# Redesigning a minibinder against a TetR family regulator

Our target is a TetR family transcriptional regulator from Burkholderiaceae.

Target sequence: MARWEADARRRLTEAALELFTRQGFAATTTAEIAAAAGLTQRTFFRYFKDKQEVLFGSATVFRERLEQCVVEAPTALSPISAARVALIALSREIEPGRDRLSSRERIIASSPELQEREAAKVRDLSSALSGALTRRGTACSDAELIAQTMLCLFGVAYRQWLKAASKQTLEALFAVNVDDLRQMLNEDVI

Starting binder: DDDDDDSDEEEDEEIEELMRQMREEVKSKKQYARANGMSSRAAKRLALRVIVKYLRRIQRLFYRSS

Computed backbone of the complex, before any changes:
Amino acid sequence: MARWEADARRRLTEAALELFTRQGFAATTTAEIAAAAGLTQRTFFRYFKDKQEVLFGSATVFRERLEQCVVEAPTALSPISAARVALIALSREIEPGRDRLSSRERIIASSPELQEREAAKVRDLSSALSGALTRRGTACSDAELIAQTMLCLFGVAYRQWLKAASKQTLEALFAVNVDDLRQMLNEDVI
Amino acid sequence: DDDDDDSDEEEDEEIEELMRQMREEVKSKKQYARANGMSSRAAKRLALRVIVKYLRRIQRLFYRSS
């Protein structure tokens, strides 16, 4: 129920994404974003440190949510299963935002600077997942490898999900990738 | 130029080939682990390292076609 955002922050985000899509990230100024939202540049800087933060300002919340989902996973689960449960929960939470996330992805793809920051975000998520698994009792080196694996699988599912032709949910695509992982790990040569 | 359709098919074919190579290398590493008496944990780690290597290659393909 109380998952609303401040009206001003929402309007600035919508205006920025539209301008980034129409005229490009580099060409768009914060003054233009503010004007398009019916607000001032001063109001923009109350919510965002710079125009990149429109694309990355939720990274901390997403990372914290991932950590929380891992901590809340049933204590009896294996590290891979705990990561799976957490990423499924996140899949469900971001599913409604597919159109916005698709626009975000296209904007990031157009700029090497933004791609670099997206990569840094993914590295931070991997570290956070690894840390949460370690806090659950997984050996540090195992936690690192499992976190890298599960986030890579999630990333592949995420990209498949954003392609225009996909009719499957992010959760369903991720589940297929996890099933493939399980088969590869458990398959015996006879 | 029909690069949208051709580009998607080439990307899909590259992803499928990388998936095939990944499965083959995982099988090879599992056979190696068995032949060398590795623990279940060590064998799983070896397989996961191969899987991560290939998944990162697949992810790079998504950025190349943007």
């Amino acid at each position: 129920m109380a998952r609303w955002e401040a009206d001003a922050r929402r309007r600035l985000t919508e205006a920025a994404l539209e301008l980034f899509t129409r005229q490009g990230f580099a060409a768009t100024t914060t003054a233009e974003i503010a004007a398009a939202a019916g607000l001032t540049q001063r109001t923009f800087f109350r919510y965002f440190k710079d125009k990149q933060e429109v694309l990355f300002g939720s990274a901390t919340v997403f990372r914290e949510r991932l950590e929380q989902c891992v901590v809340e996973a049933p204590t009896a689960l294996s590290p891979i299963s705990a990561a799976r449960v957490a990423l499924i929960a996140l899949s469900r939470e971001i599913e409604p935002g597919r159109d916005r996330l698709s626009s975000r992805e296209r904007i990031i793809a157009s700029s090497p600077e933004l791609q670099e920051r997206e990569a840094a975000k993914v590295r931070d998520l991997s570290s956070a997942l690894s840390g949460a698994l370690t806090r659950r009792g997984t050996a540090c080196s195992d936690a690192e490898l499992i976190a890298q694996t599960m986030l890579c699988l999630f990333g592949v599912a995420y990209r498949q999900w954003l392609k225009a032709a996909s009719k499957q949910t992010l959760e369903a695509l991720f589940a297929v990738n996890v099933d493939d992982l399980r088969q590869m790990l458990n398959e015996d040569v006879i | 130029d029909d690069d949208d359709d051709d580009s998607d098919e080439e990307e899909d074919e590259e992803i499928e080939e990388l998936m095939r190579q990944m499965r083959e290398e995982v099988k090879s590493k599992k056979q190696y682990a068995r032949a060398n008496g590795m623990s279940s944990r060590a064998a799983k780690r070896l397989a996961l390292r191969v899987i991560v290597k290939y998944l990162r290659r697949i992810q790079r393909l998504f950025y190349r076609s943007s």

Every structure and outcome here comes from computation, and none has been measured in an assay.

## Step 1: M22K+L48H

We begin with M22K+L48H, and predicted binding is greatly diminished. In the starting binder, M22 rests on target M184, and L48 sits among target L145, T149 and L185. After the mutations, the binder cannot be placed with confidence. Polar side chains probably suit this greasy surface poorly, though we cannot tell which matters more. We keep the starting design.

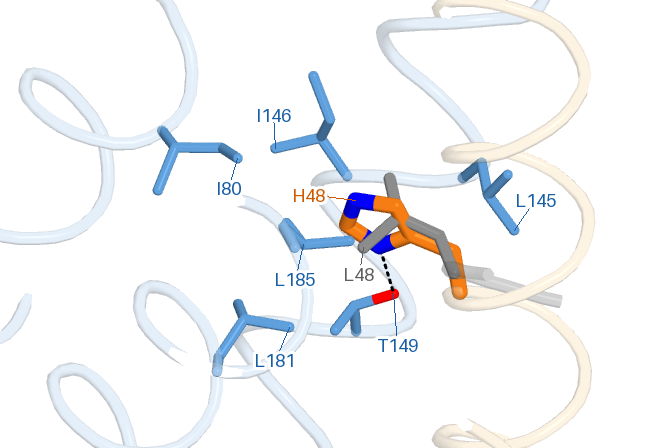
L48H near target L145, T149 and L185, with the old side chain gray, the new one orange and target residues blue. The close-ups each come from a single predicted structure, whose polar contacts are dashed; the text goes by what most predictions agree on, which may be fewer bonds.

## Step 2: V26A+R34N+K44R+A47G

With V26A+R34N+K44R+A47G on the binder, modelled affinity falls far below the best design so far. Binder R44 trades contact with target L185 for a salt bridge to E187, and position 34 loses its bridge to target D188. A26 still reaches target M184. Glycine may also loosen the binder's second helix. We discard the set.

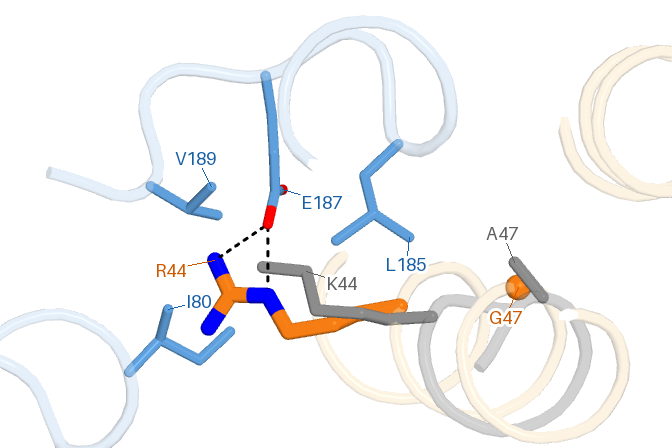
K44R and A47G near target I80, L185, E187 and V189.

## Step 3: K30Q+R41N

As a result of K30Q+R41N, predicted affinity decreases. Binder Q30 keeps a hydrogen bond to the target backbone at M184 but lets go of E187. N41 loses the salt bridge to target D142, and nearby binder R45 leaves target S141. Losing that charge pair is a plausible cost, and neither mutation stays.

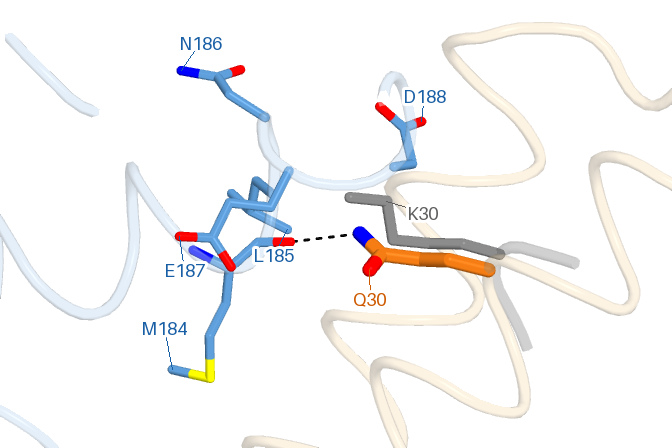
K30Q beside target residues M184 through D188.

## Step 4: S65A+S66M

Next comes S65A+S66M, and computed binding holds about level. At the binder's C-terminal end, position 65 stays clear of the target, while M66 finds target A109. That new hydrophobic contact brings no evident gain, so we stay with the starting design.

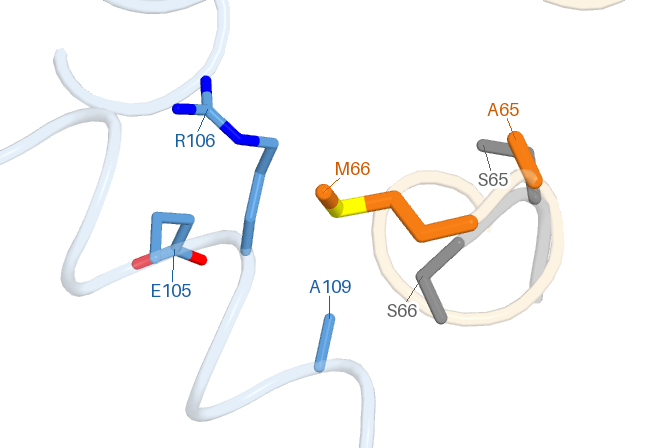
S66M and S65A with target E105, R106 and A109.

## Step 5: D12G+K30E+R49V+F62Y

By the model's reckoning, D12G+K30E+R49V+F62Y binds about as well as the best design so far. The binder loses D12's salt bridge to target K163 and K30's backbone hydrogen bonds, while V49 still meets target L145. The ring at 62 shifts from target V156 and R159 to R159, Q160 and K163. Gains and losses may cancel, and the variant is set aside.

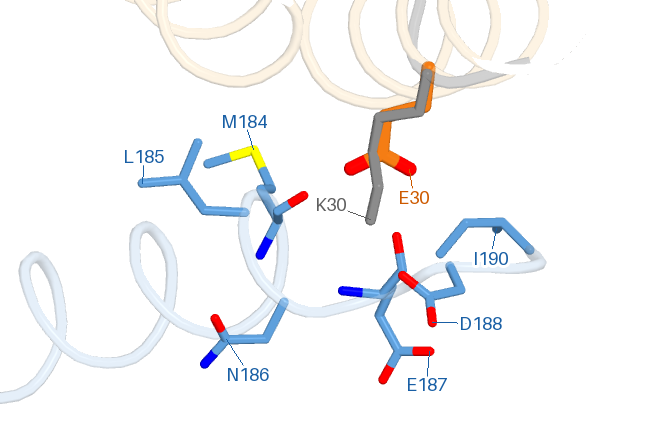
K30E near target M184, L185, E187 and D188.

## Step 6: F62Y+S66M

F62Y+S66M is worth a look, because it improves predicted binding. Binder Y62 lies against target R159, Q160 and K163, whose long side chains offer a ring both carbon surface and polar tips. M66 reaches target E105, where serine had no lasting contact. Binder Q59 gains target G155 and V156, although D12 loses its salt bridge.

Both mutations have appeared in neutral sets, so we credit the pair. It becomes the best design so far.

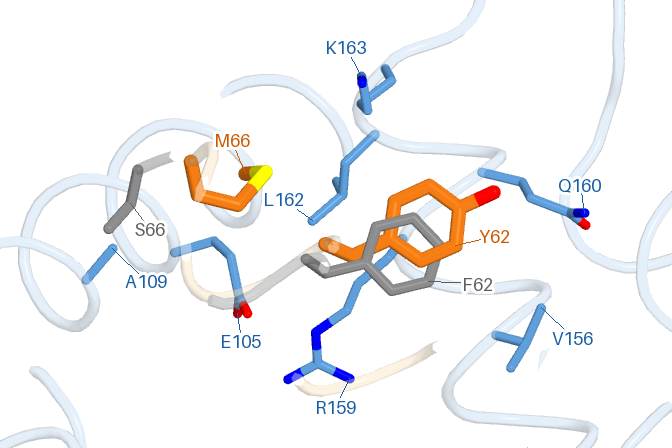
F62Y and S66M with target E105, A109, R159, Q160 and K163.

## Step 7: D6E+S28Q

Here we examine D6E+S28Q, and modelled binding is essentially unaffected. Both positions lie in the binder's first helix and engage the target neither before nor after, which probably explains the result. We keep neither.

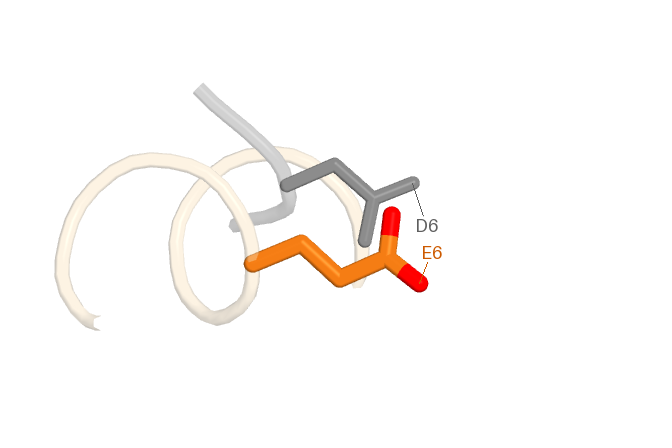
D6E, with no target residue close enough to draw.

## Step 8: R49W+L55E+Q59M+Y62Q

Put R49W+L55E+Q59M+Y62Q on the binder, and expected affinity drops. Binder L55 touches target C152 and L153, whereas glutamate keeps only L153 and brings a charge to a nonpolar patch, a likely penalty. M59 loses the hydrogen bond to target R159, Q62 gives up target Q160 and K163 for V156, and W49 stays on target L145. We drop all four.

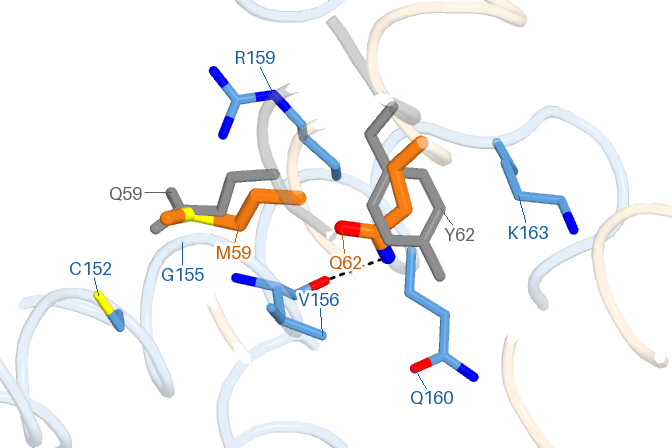
Y62Q and Q59M near target C152, G155, V156 and R159.

## Step 9: R23K+K30Y+R34Y+L48F

Following R23K+K30Y+R34Y+L48F, computed affinity decreases. Binder positions 23 and 34 lose their salt bridges to target D180 and D188, and Y30 bonds to the target backbone at L185 instead of M184. F48 extends to target I80 and I146, but the ring may crowd the site or simply fail to repay the lost charges. The set is left behind.

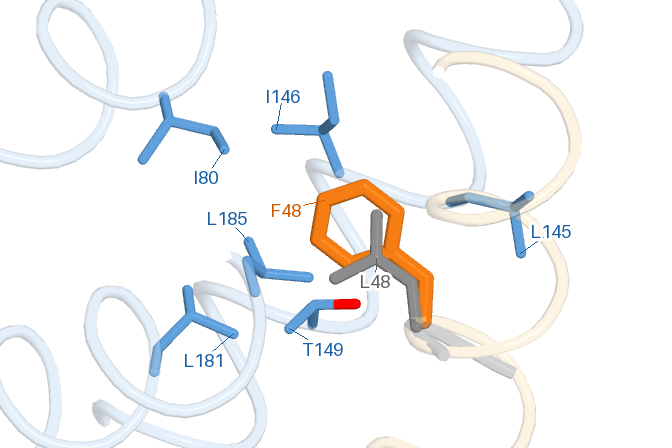
L48F among target I80, L145, I146, T149 and L185.

## Step 10: R41K+R49Q

Now we turn to R41K+R49Q, and predicted binding worsens. Binder K41 still pairs with target D142, and Q49 still leans on target L145, just as the arginines do. The contacts don't explain this loss. Both arginines stay.

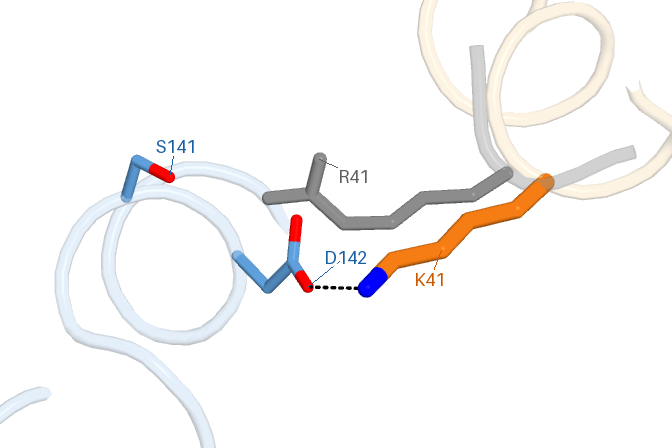
R41K beside target S141 and D142.

## Step 11: D6E+R34K+K44L+Y62F

The model rates D6E+R34K+K44L+Y62F about as good a binder as the best design so far. Binder F62 keeps tyrosine's partners, suggesting that the hydroxyl is dispensable here. L44 covers target L185 as lysine does, K34 loses the bridge to target D188, and E6 remains outside the interface. We adopt none of them.

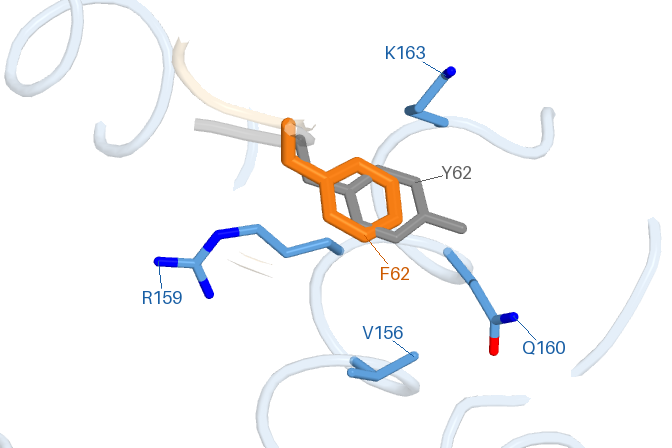
Y62F with target V156, R159, Q160 and K163.

## Step 12: E11Q+M22F+R49F+Y62F

E11Q+M22F+R49F+Y62F deserves a look, because it severely impairs predicted binding. Beforehand, binder E11 pairs with target K163, while M22 and R49 rest on target M184 and L145. Afterward, there is no reliable bound arrangement to inspect. Y62F is tolerated in step 11, so suspicion falls on the lost charges or the new bulk at 22 and 49. We discard the variant.

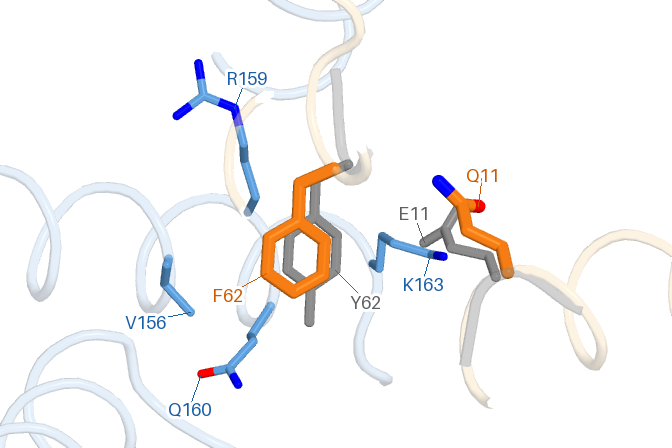
Y62F and E11Q, laid onto the earlier design's pose, near target V156, R159, Q160 and K163.

## Step 13: D6E+V52I

Here we test D6E+V52I, and computed binding is about unchanged. Binder I52 meets target Q148 and T149 as valine does, so there seems to be room for another methyl group, although binder L48 slips off target L145. E6 again has no partner. Neither is retained.

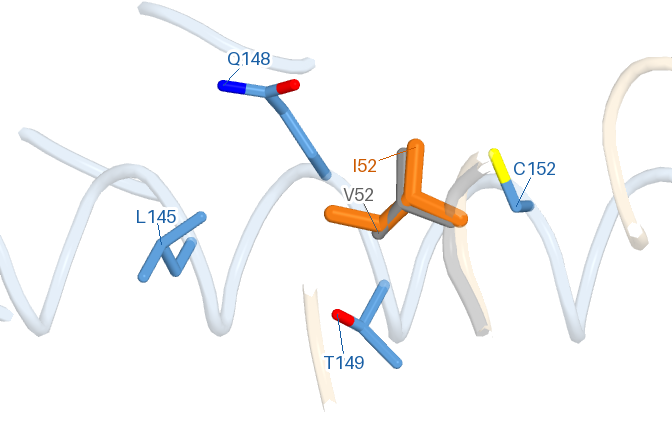
V52I near target L145, Q148, T149 and C152.

## Step 14: E11L+K27R+Q31R+Y63M

With E11L+K27R+Q31R+Y63M on the binder, predicted affinity rises above the best design so far. Where binder K27 only grazes target E187, R27 forms a salt bridge, and both R27 and R31 lie against target V189. Arginine's long stem and charged tip plausibly suit this acidic, partly greasy tail.

Binder M63 settles on target A109, where tyrosine leaned on R159, and L11 replaces a salt bridge to target K163 with nonpolar contact. Binder L55 gains target V156, while V26 leaves target M184. No mutation is isolated, and all four go forward.

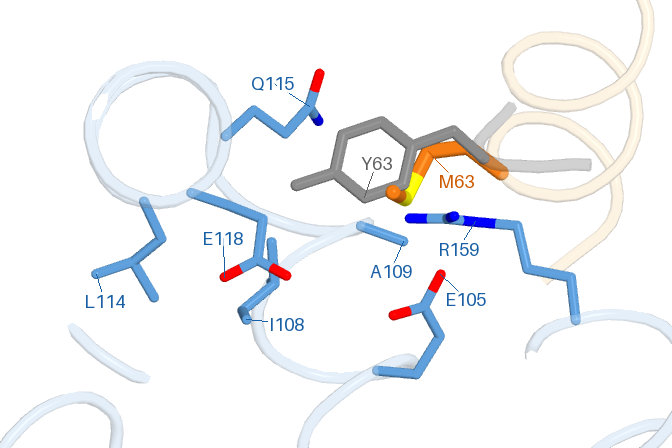
Y63M with target E105, I108, A109 and R159.

## Step 15: D12Y+R56S

After D12Y+R56S, modelled affinity roughly holds. Binder D12, which again bridges to target K163, becomes a tyrosine that only brushes it. Position 56 skims target C152 with either side chain. Neither position appears to carry much load, and we leave both as they were.

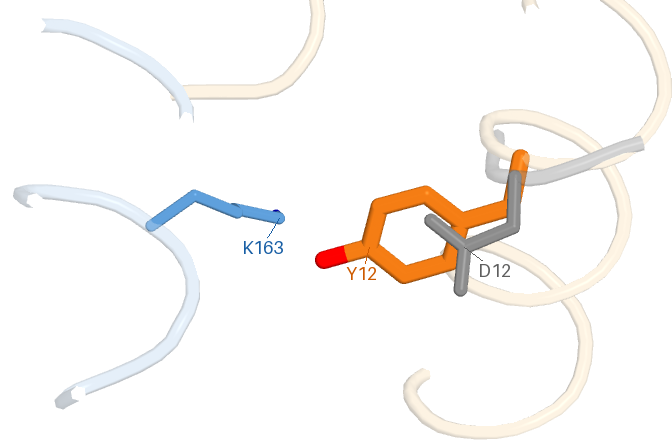
D12Y beside target K163.

## Step 16: D4P+D12Q+R34K+R45H

Consider D4P+D12Q+R34K+R45H: predicted binding stays about level. Binder H45 replaces arginine's salt bridge to target D142 with a hydrogen bond and remains against S141 and L145, perhaps an adequate substitute. Q12 releases target K163, K34 loosens its hold on target V189, and P4 makes no lasting contact. We pass over the set.

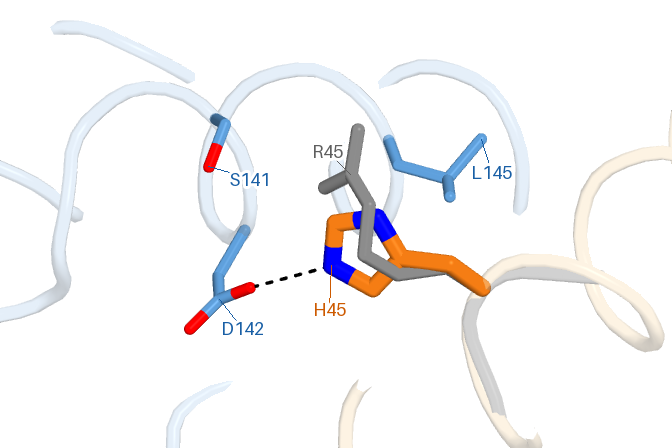
R45H with target S141, D142 and L145.

## Step 17: K44Y+Y62W

By the model's reckoning, K44Y+Y62W is a weaker binder than the best design so far. Binder Y44 still touches target L185, and W62 keeps target R159, Q160 and K163. Elsewhere, binder M63 gains target R159, and R34 stops resting on target V189. The larger side chains may fit less comfortably, but the contacts give no clear cause. We keep neither.

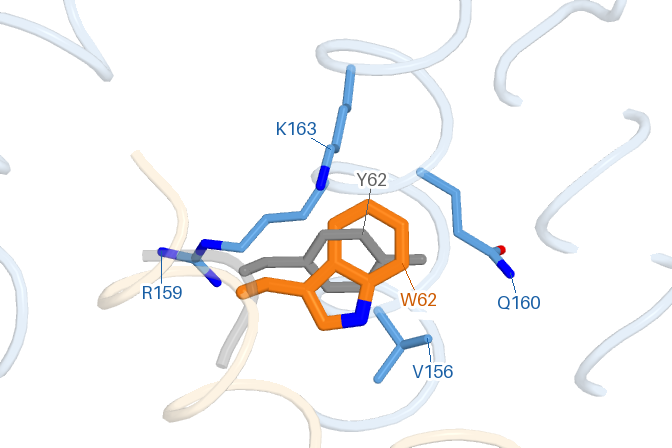
Y62W with target V156, R159, Q160 and K163.

## What this target wants from a binder

The best design overall comes from step 14. It carries E11L+K27R+Q31R+F62Y+Y63M+S66M and is predicted to bind better than the start, with a confidently modelled interface.

Final sequence: DDDDDDSDEELDEEIEELMRQMREEVRSKKRYARANGMSSRAAKRLALRVIVKYLRRIQRLYMRSM

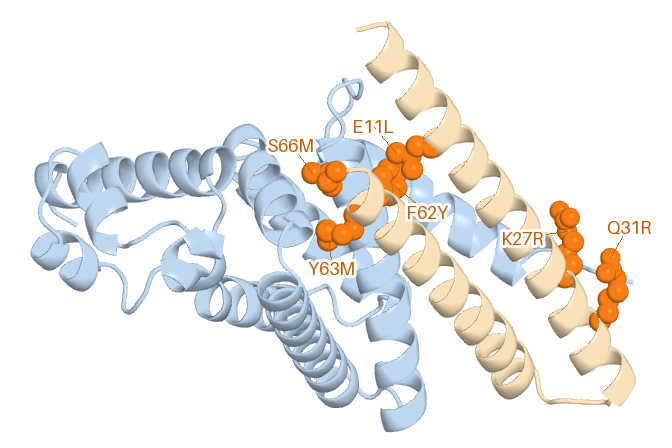
The final complex, with the target pale blue, the binder pale orange and side chains that differ from the start as orange spheres.

The predictions favor an aliphatic core. Binder L48, I51, V52, L55 and I58 cover target L145, T149, C152, L153, V156, L181 and L185, and binder M22 joins I51 on target M184.

Around that core, they favor positive side chains, especially arginine: binder R41 and R45 at target D142, R23 at target D180, and R27, K30 and R31 along the target's tail at E187 and V189. Near the binder's C terminus, they favor tyrosine or phenylalanine at 62, against target R159, Q160 and K163, with flexible methionines at 63 and 66 near target A109. Binder positions 6, 12 and 56 appear forgiving.

They disfavor sets that put polar or charged residues at binder positions 22, 48 or 55, replace R41, or add aromatic bulk at 22, 44, 48, 49 or 62. Because the mutations come in groups, each of these preferences remains an inference, and touching more of the target does not by itself improve predicted binding.